# Shaping a nanobody to the surface of a DUF86 protein

The surface covered by this nanobody consisted of two helical stretches and their connecting loop on a DUF86 domain-containing protein from Oceanospirillales. It mixed hydrophobic side chains with polar and charged ones, including several aspartates in the loop.

Target sequence: MTDVELAIIDQFIVRFSKLQDAMGAKLFPNVLALTQEHGDLPTFIDKVNKLEKIGAIESASAWLRLREMRNQFAHDYPDDPEIQAGLLNKAYGMADDLLDCLSHIKVFSEPYRAM

Starting nanobody: EVQLVESGGGVVQPGGSLRLSCAASGSISSFNILAWYRQAPGKQRELVALIISGDITYSADSVKGRFTISRVNAKDTVYLQMNSLRPEDTALYYCYMWRRRGGSQYKYWGQGTLVTVSS

This is the structural model for those sequences.
């Protein structure tokens, strides 16, 4: 049981990171281009802040906080079942937050895709 | 060897607030897990909140939105801010810290601080 929970957490971090990186590297620039807001945004943080300003994401700080949390998440942990359950519950919450962000961007983008 | 001493427990009315402190005798920045557990009369000890490496936090569903775990590395102290307290929060609250050093795991527990929520 403990080994399975640790394996699930490890796989969560890999899949979460791949999705979030794809959002940052591909989805965000494409949404900025679709809305004609892709101008001079020299940093990634500038891009995320612009996405918030135009309403494509609800909160730049929340998205960046998810990135910080995912980067710190996958490390050495005890074989304590309550700690592992807490880690797993946190992982599910982070996944929900990221998918909510993705869903919001999808809804935001629909009118522009008809153009 | 690290010793943990909790403080800040007491008697408080429902809806009130308390801030628990856990002072460590050594640097808390070396720990991967900092946590608070509690044990109510007649119940098993349960995890309340934890800090994972850096500043990632988790709180149990029963206290989410009401309790906040935090730390101040310069003071080697972990805190539990407890708001909107309810009678079911009555328990002995324990500080917990965990790290791995040289391939060995080290767990440290405090002796606990009592929180009583009653009208």
């Amino acid at each position: 049981m403990t080994d399975v929970e640790l394996a699930i957490i490890d796989q969560f971090i890999v899949r979460f990171s791949k999705l979030q990186d794809a959002m940052g590297a591909k989805l965000f620039p494409n949404v900025l281009a679709l809305t004609q807001e892709h101008g001079d945004l020299p940093t990634f943080i500038d891009k995320v802040n612009k996405l918030e300003k135009i309403g494509a994401i609800e909160s730049a700080s929340a998205w960046l906080r998810l990135r910080e949390m995912r980067n710190q998440f996958a490390h050495d942990y005890p074989d304590d079942p309550e700690i592992q359950a807490g880690l797993l519950n946190k992982a599910y919450g982070m996944a929900d937050d990221l998918l909510d962000c993705l869903s919001h961007i999808k809804v935001f983008s629909e009118p522009y895709r008809a153009m | 060897e690290v010793q943990l001493v909790e403080s800040g427990g007491g008697v408080v009315q429902p809806g009130g607030s308390l801030r628990l402190s856990c002072a460590a005798s050594g640097s808390i920045s070396s720990f991967n897990i900092l946590a608070w557990y509690r044990q109510a009369p007649g119940k098993q000890r349960e995890l309340v909140a934890l800090i994972i490496s850096g500043d990632i936090t988790y709180s149990a569903d029963s206290v989410k939105g009401r309790f906040t775990i935090s730390r101040v590395n310069a003071k080697d102290t972990v805190y539990l801010q407890m708001n909107s307290l309810r009678p079911e929060d009555t328990a002995l609250y324990y500080c917990y810290m965990w790290r791995r050093r040289g391939g060995s795991q080290y767990k440290y527990w405090g002796q606990g601080t009592l929180v009583t929520v009653s009208s």

Residues are numbered sequentially along each chain, without an antibody numbering scheme. The nanobody's second binding loop, CDR2, reached the target's M69 and Q72 on one helix and G86, L87 and K90 on the other. CDR1 and CDR3 met the target loop around D76, Y77 and P78, while the framework touched target residues D80, E82 and I83.

All structures and binding changes described here are computational predictions, not experimental observations. Each step applied one or more swaps to the baseline, the best design up to that point, and was judged against it.

## Step 1: Y58N

Y58N in CDR2 was predicted to weaken binding greatly. The tyrosine had lain against the target's G86, N89 and K90 and hydrogen-bonded to N89. The variant could not be placed reliably, but the short asparagine probably covered less of this helix. The swap was dropped.

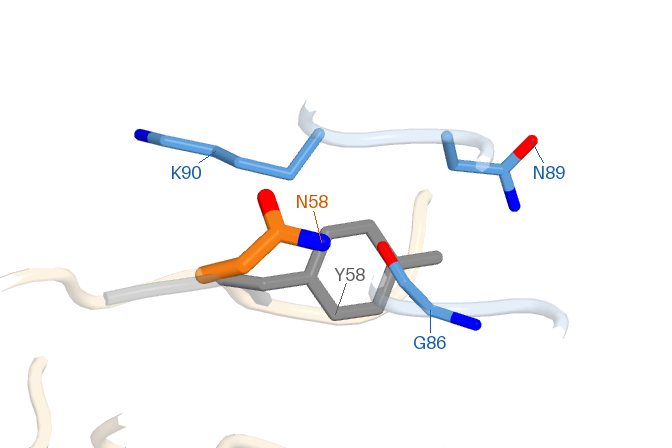
Y58N laid onto the earlier pose near target G86, N89 and K90, with the old side chain gray, the new one orange and target residues blue. Only one of the repeated predictions is pictured each time, with dashes for its possible hydrogen bonds; the text counts only contacts that most of the models share.

## Step 2: D55E

D55E, also in CDR2, was expected to reduce affinity and was discarded. The aspartate had hydrogen-bonded through its backbone to the target's R65 and Q72. Glutamate preserved the charge and added one methylene, but gave no dependable structure to explain the loss.

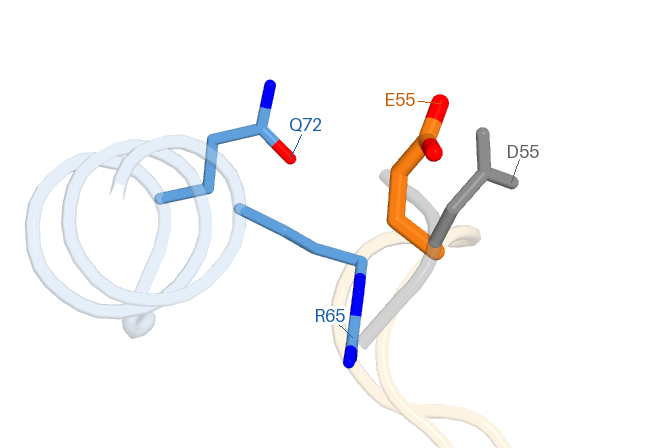
D55E beside target R65 and Q72.

## Step 3: S53F+D55W+Y96R

S53F+D55W+Y96R underperformed badly in silico, leaving the baseline unchanged. Nanobody S53 had only grazed the target's Q72 and H75, and Y96 in CDR3 had lightly touched the target's P78, D80 and I83. The variant's binding mode was uncertain. Two new rings may have crowded CDR2 and disturbed the backbone bonds at position 55, though no single swap could be blamed.

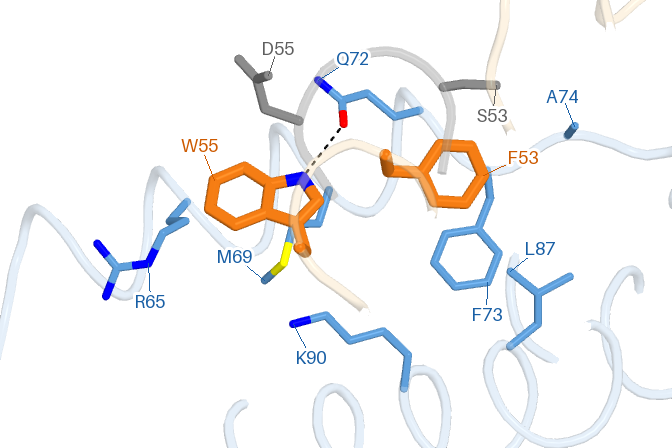
S53F and D55W amid target residues including R65, M69, Q72 and F73.

## Step 4: D55Q

D55Q was predicted to be tolerated, without a gain that would carry it forward. Glutamine rested against the target's Q72 in place of the backbone bonds to R65 and Q72, and nanobody N32 gained a hydrogen bond to the backbone of target D76. A negative charge at position 55 therefore seemed dispensable.

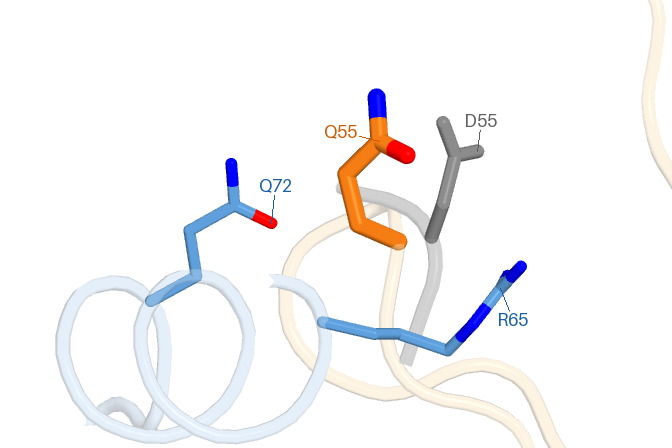
D55Q with target R65 and Q72.

## Step 5: W98L

W98L in CDR3 left predicted binding about the same and was not adopted. Tryptophan had covered the target's D76, Y77 and P78, whereas leucine only brushed D80. The nanobody shifted, bringing its L50, I52 and I56 against target G86, Q72 and R65, respectively. These gains may have offset the losses, which included the salt bridge from nanobody R100 to target D76.

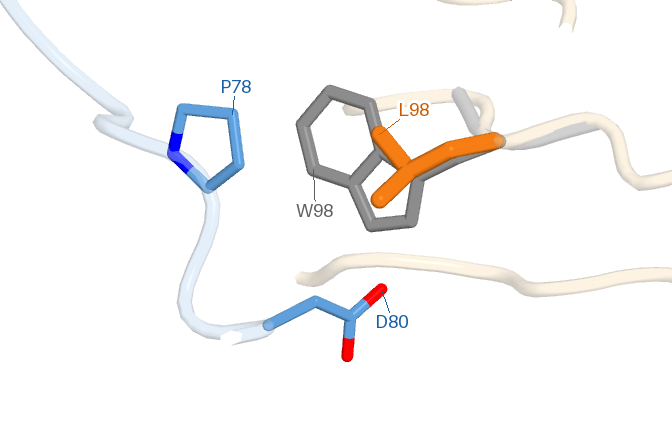
W98L near target P78 and D80, with the old binder laid onto the new pose.

## Step 6: G54L

G54L in CDR2 was predicted to be damaging and was set aside. Glycine had made only faint contact with the target's Q72, and the variant had no trustworthy placement. A hydrophobic side chain may have been a poor match for these polar surroundings.

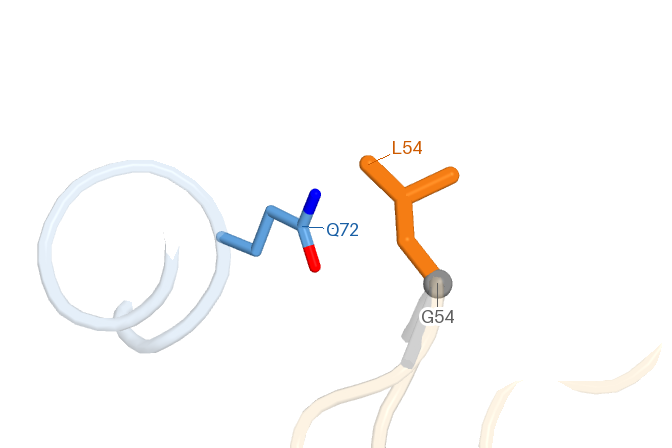
G54L overlaid on the earlier pose beside target Q72.

## Step 7: I56F

With I56F in CDR2, the design underperformed in silico, so isoleucine stayed. It had nestled among the target's M69, Q72, F73 and K90, all of which offer some hydrocarbon surface. The new contacts were uncertain, but a rigid, larger ring plausibly fitted that space less well.

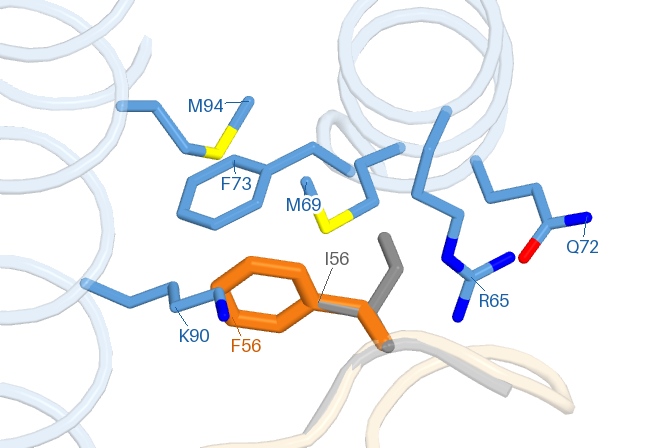
I56F on the earlier pose, near target M69, Q72, F73 and K90.

## Step 8: I52Y+S53F+Y58T

I52Y+S53F+Y58T was expected to reduce affinity sharply and was rejected. Nanobody I52 had leaned on the target's Y77 and L87, S53 had made little contact, and Y58 had covered the helix around target G86. With three simultaneous CDR2 changes and no reliable structure, their effects could not be separated.

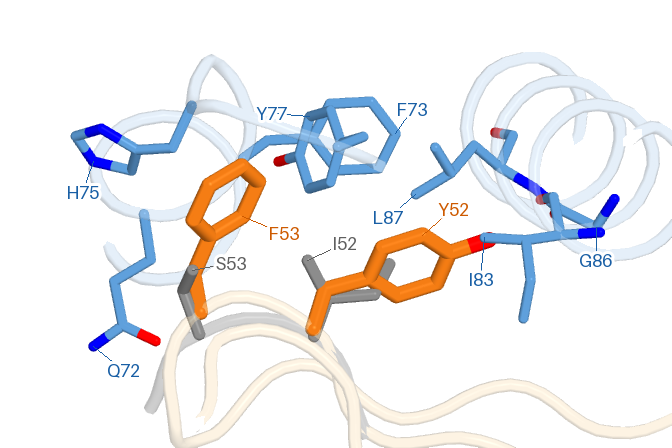
I52Y and S53F on the earlier pose, near target Q72, F73, H75, Y77 and L87.

## Step 9: I56N

I56N was predicted to weaken binding and went no further. Although the variant's position was unresolved, chemistry suggested a reason. Asparagine is costly to remove from water, and the target's M69 and F73, which isoleucine had touched, offer an amide little in return.

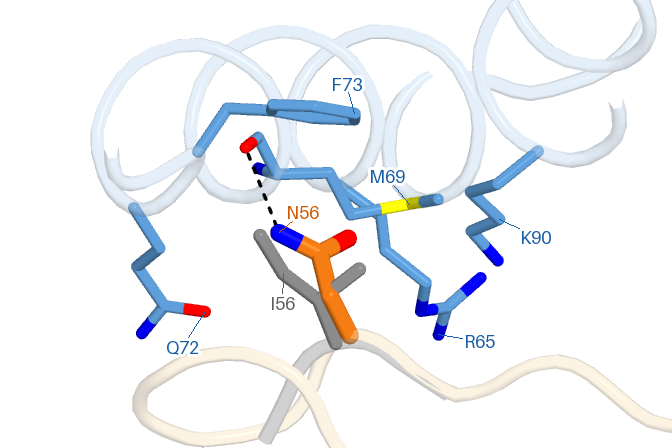
I56N among target R65, M69, Q72, F73 and K90.

## Step 10: Y58S

Y58S underperformed by a wide margin in silico, and tyrosine was retained. No convincing complex emerged. Like asparagine before it, serine was probably too short to replace the ring's contact with target G86, N89 and K90.

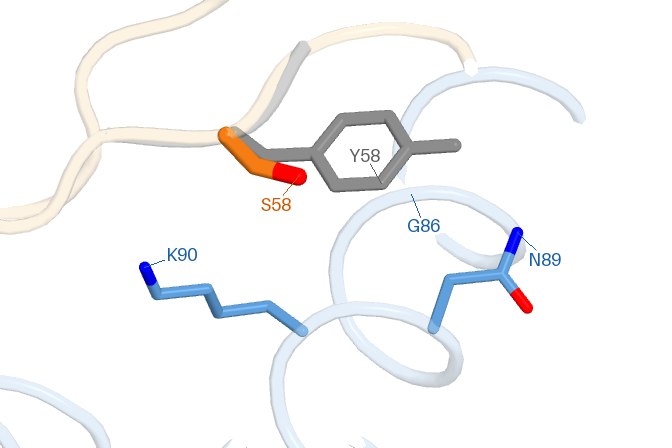
Y58S superimposed on the earlier pose at target G86, N89 and K90.

## Step 11: I56P

I56P was predicted to be severely damaging and was discarded. Proline restricts the backbone and lacks an amide hydrogen. Besides giving up isoleucine's fit against target M69 and F73, it may have distorted CDR2, although the modelled complex was too uncertain to show this.

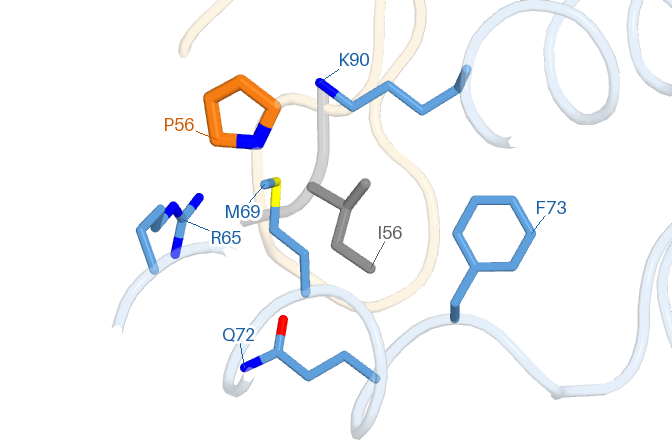
I56P laid onto the earlier pose among target M69, Q72, F73 and K90.

## Step 12: G54W

G54W was expected to reduce affinity greatly, so glycine remained. A bulky indole replaced a residue that had scarcely reached the target's Q72, and no credible binding mode was found. Together with G54L, this suggested that hydrophobic bulk was unwelcome here.

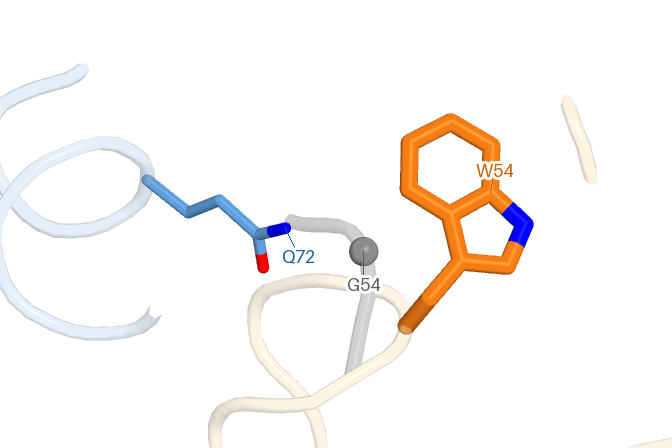
G54W on the earlier pose next to target Q72.

## Step 13: N32L

N32L in CDR1 underperformed in silico and was not kept. Asparagine had just reached the target's D76. The leucine variant could not be positioned with confidence, but a side chain unable to donate hydrogen bonds was presumably a poorer neighbor for that carboxylate.

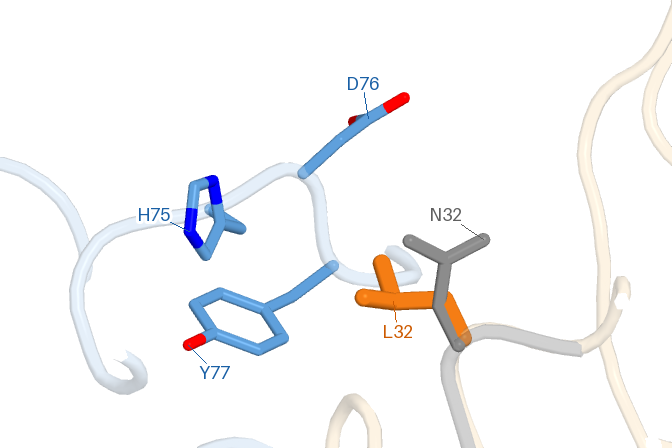
N32L overlaid on the earlier pose by target H75, D76 and Y77.

## Step 14: I52Y

I52Y alone was predicted to strengthen binding and became the baseline. Tyrosine kept isoleucine's contacts with target Y77 and L87, added F73, and hydrogen-bonded to the backbone of A74. A ring tipped with a hydroxyl apparently suited this hydrophobic patch bordered by backbone groups.

Nanobody S53 also settled against target Q72, while Y58 lost its hydrogen bond to target N89. The same swap had been part of step 8, where its companions evidently masked its value.

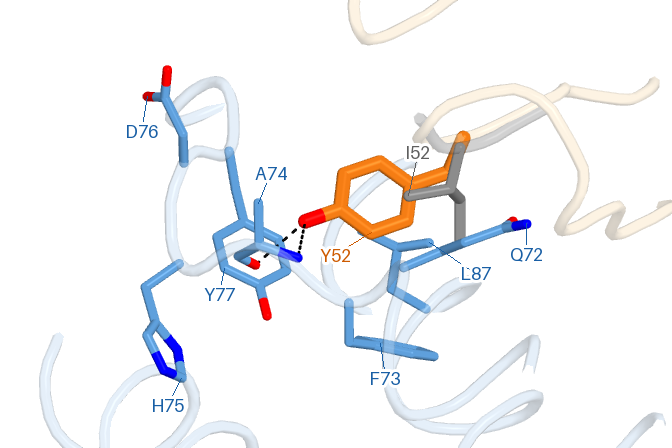
I52Y with target residues including F73, A74, Y77 and L87.

## Step 15: W98Y

W98Y was predicted to be damaging relative to the new baseline, which kept its tryptophan. Tyrosine still touched the target's Y77 and P78 and exchanged packing against D76 for a hydrogen bond. Nanobody K107 also gained a salt bridge to target D79. These contacts did not explain the decline, nor did size alone, since leucine had been tolerated earlier.

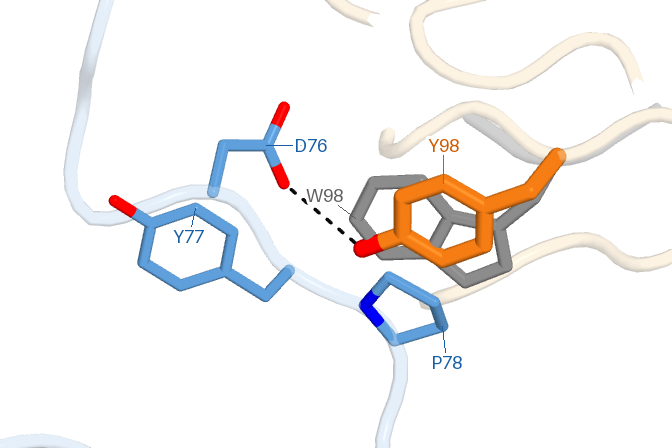
W98Y against target D76, Y77 and P78.

## Step 16: Y52I+S53G+T57I

Y52I+S53G+T57I was predicted to weaken binding markedly and was dropped. It removed the newly gained tyrosine and altered two other nanobody residues: S53, which had bonded to the backbone of target Q72, and T57, whose own backbone had bonded to target K90. The resulting pose was unreliable. Reverting position 52 probably contributed, but each swap's share was unknown.

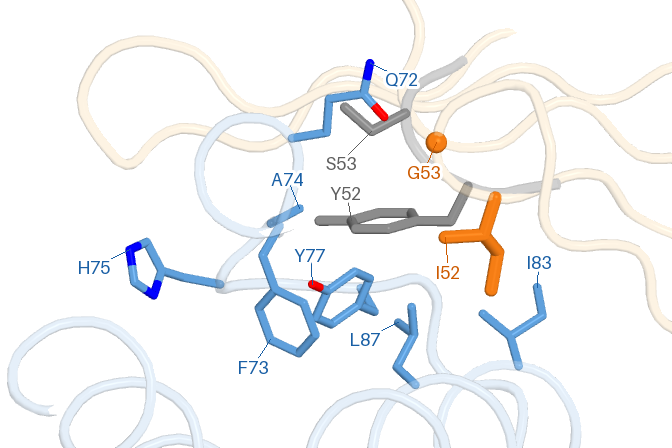
Y52I and S53G near target Q72, F73, A74, Y77 and L87.

## Step 17: L50W+I56L+Y58Q

L50W+I56L+Y58Q was predicted to be tolerated, roughly matching the baseline without replacing it. In CDR2, W50 touched target I83 as leucine had, L56 kept target Q72 and K90 but lost M69 and F73, and Q58 only skimmed the helix.

Nanobody N32 and I33 gained contact with target Y77, and Y52 left target F73 while bonding to the backbone of I83. Framework hydrogen bonds to target D80 and E82 disappeared. Gains and losses seemed to balance, so the ring at position 58 was replaceable in this setting.

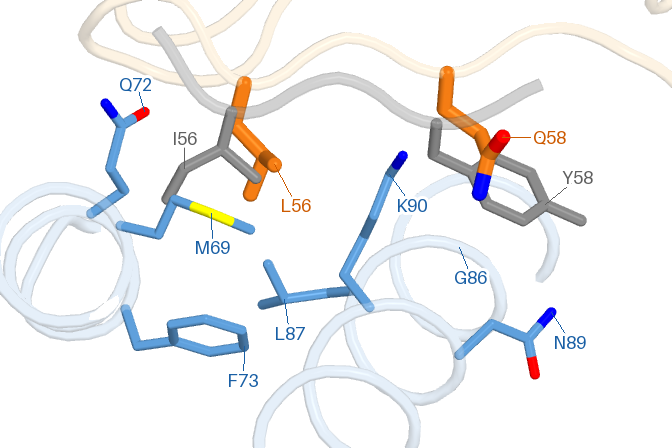
I56L and Y58Q with target M69, Q72, F73, G86, N89 and K90.

## Step 18: L50F

L50F was expected to enhance affinity and was carried forward alongside I52Y. Where leucine had met only the target's I83, phenylalanine spanned I83, G86 and L87. Glycine leaves an open patch on a helix, which a flat ring may cover well. Three other nanobody residues gained hydrogen bonds: Y52 to the backbone of target D76, Q105 to that of target D79, and G54, through its own backbone, to target Q72.

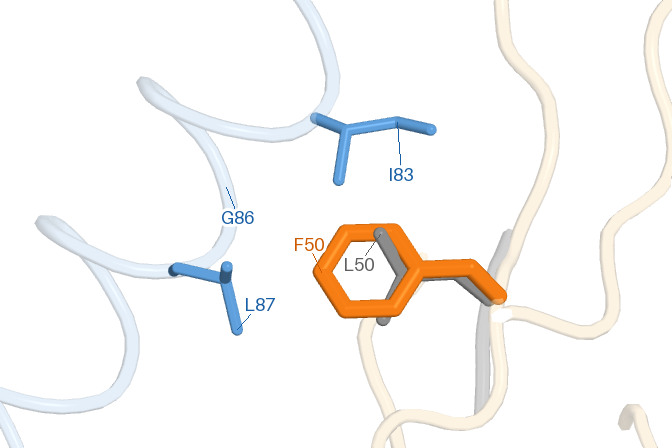
L50F beside target I83, G86 and L87.

## Step 19: N32T+S53R+G54R

N32T+S53R+G54R outperformed the baseline in silico and replaced it. T32 preserved the hydrogen bond that asparagine had by then formed with target D76, and R53 preserved serine's contacts with target Q72. R54 kept glycine's backbone bond to Q72 while reaching the target's E68, lying against it and forming a salt bridge. Nanobody R100 lost its packing against target D76.

Unlike leucine or tryptophan at position 54, arginine offered a flexible chain and a charge complementary to E68. That pairing was a plausible source of the gain, but none of the three swaps was tested alone.

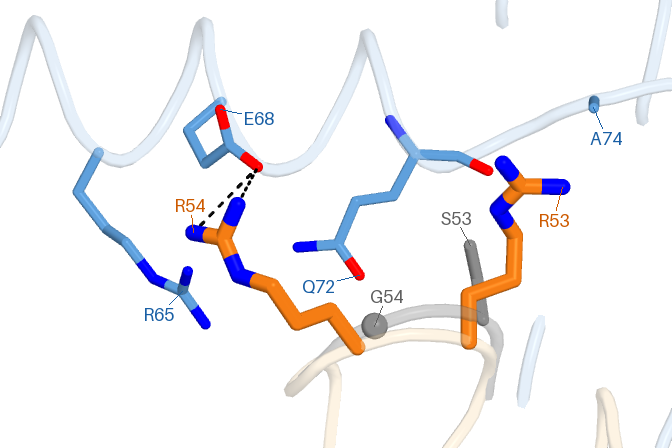
S53R and G54R with target R65, E68, Q72 and A74.

## The resulting design: N32T+L50F+I52Y+S53R+G54R

The design from step 19 was the best overall. It far outperformed the starting nanobody in silico, and its interface was predicted with confidence.

Final nanobody: EVQLVESGGGVVQPGGSLRLSCAASGSISSFTILAWYRQAPGKQRELVAFIYRRDITYSADSVKGRFTISRVNAKDTVYLQMNSLRPEDTALYYCYMWRRRGGSQYKYWGQGTLVTVSS

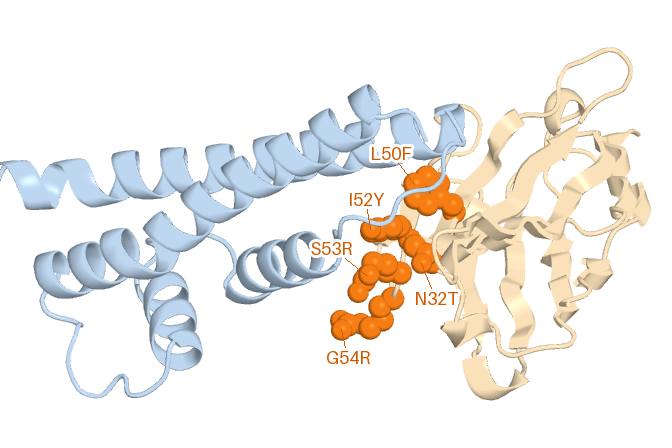
The whole final complex, with the target pale blue, the binder pale orange and side chains that differ from the start as orange spheres.

## What the target wants from a binder

The predictions favored an interface carried largely by CDR2. The clearest preferences were phenylalanine at nanobody position 50, over target I83, G86 and L87, and tyrosine at 52, combining contact with target F73, Y77 and L87 with a hydrogen bond to the loop's backbone. Position 56 suited a branched aliphatic side chain near target M69 and F73. Tyrosine was the safest choice at 58, although glutamine passed in one combination.

Around this core, the predictions favored polar partners: threonine at nanobody position 32 facing target D76, and arginines at 53 and 54 facing target Q72 and E68, supported only as a set. Position 55 accepted aspartate or glutamine. In the final model, the nanobody's W98 covered the target loop, its R100 and K107 paired with target D76 and D79, and its framework Y37 and L47 bonded to target D80 and E82.

The predictions disfavored leucine at nanobody position 32, hydrophobic bulk at 54, glutamate at 55, phenylalanine, asparagine or proline at 56, short polar residues at 58, and tyrosine at 98. Larger side chains fared best where their chemistry matched the surface opposite, with rings over hydrophobic patches and positive charge beside a carboxylate.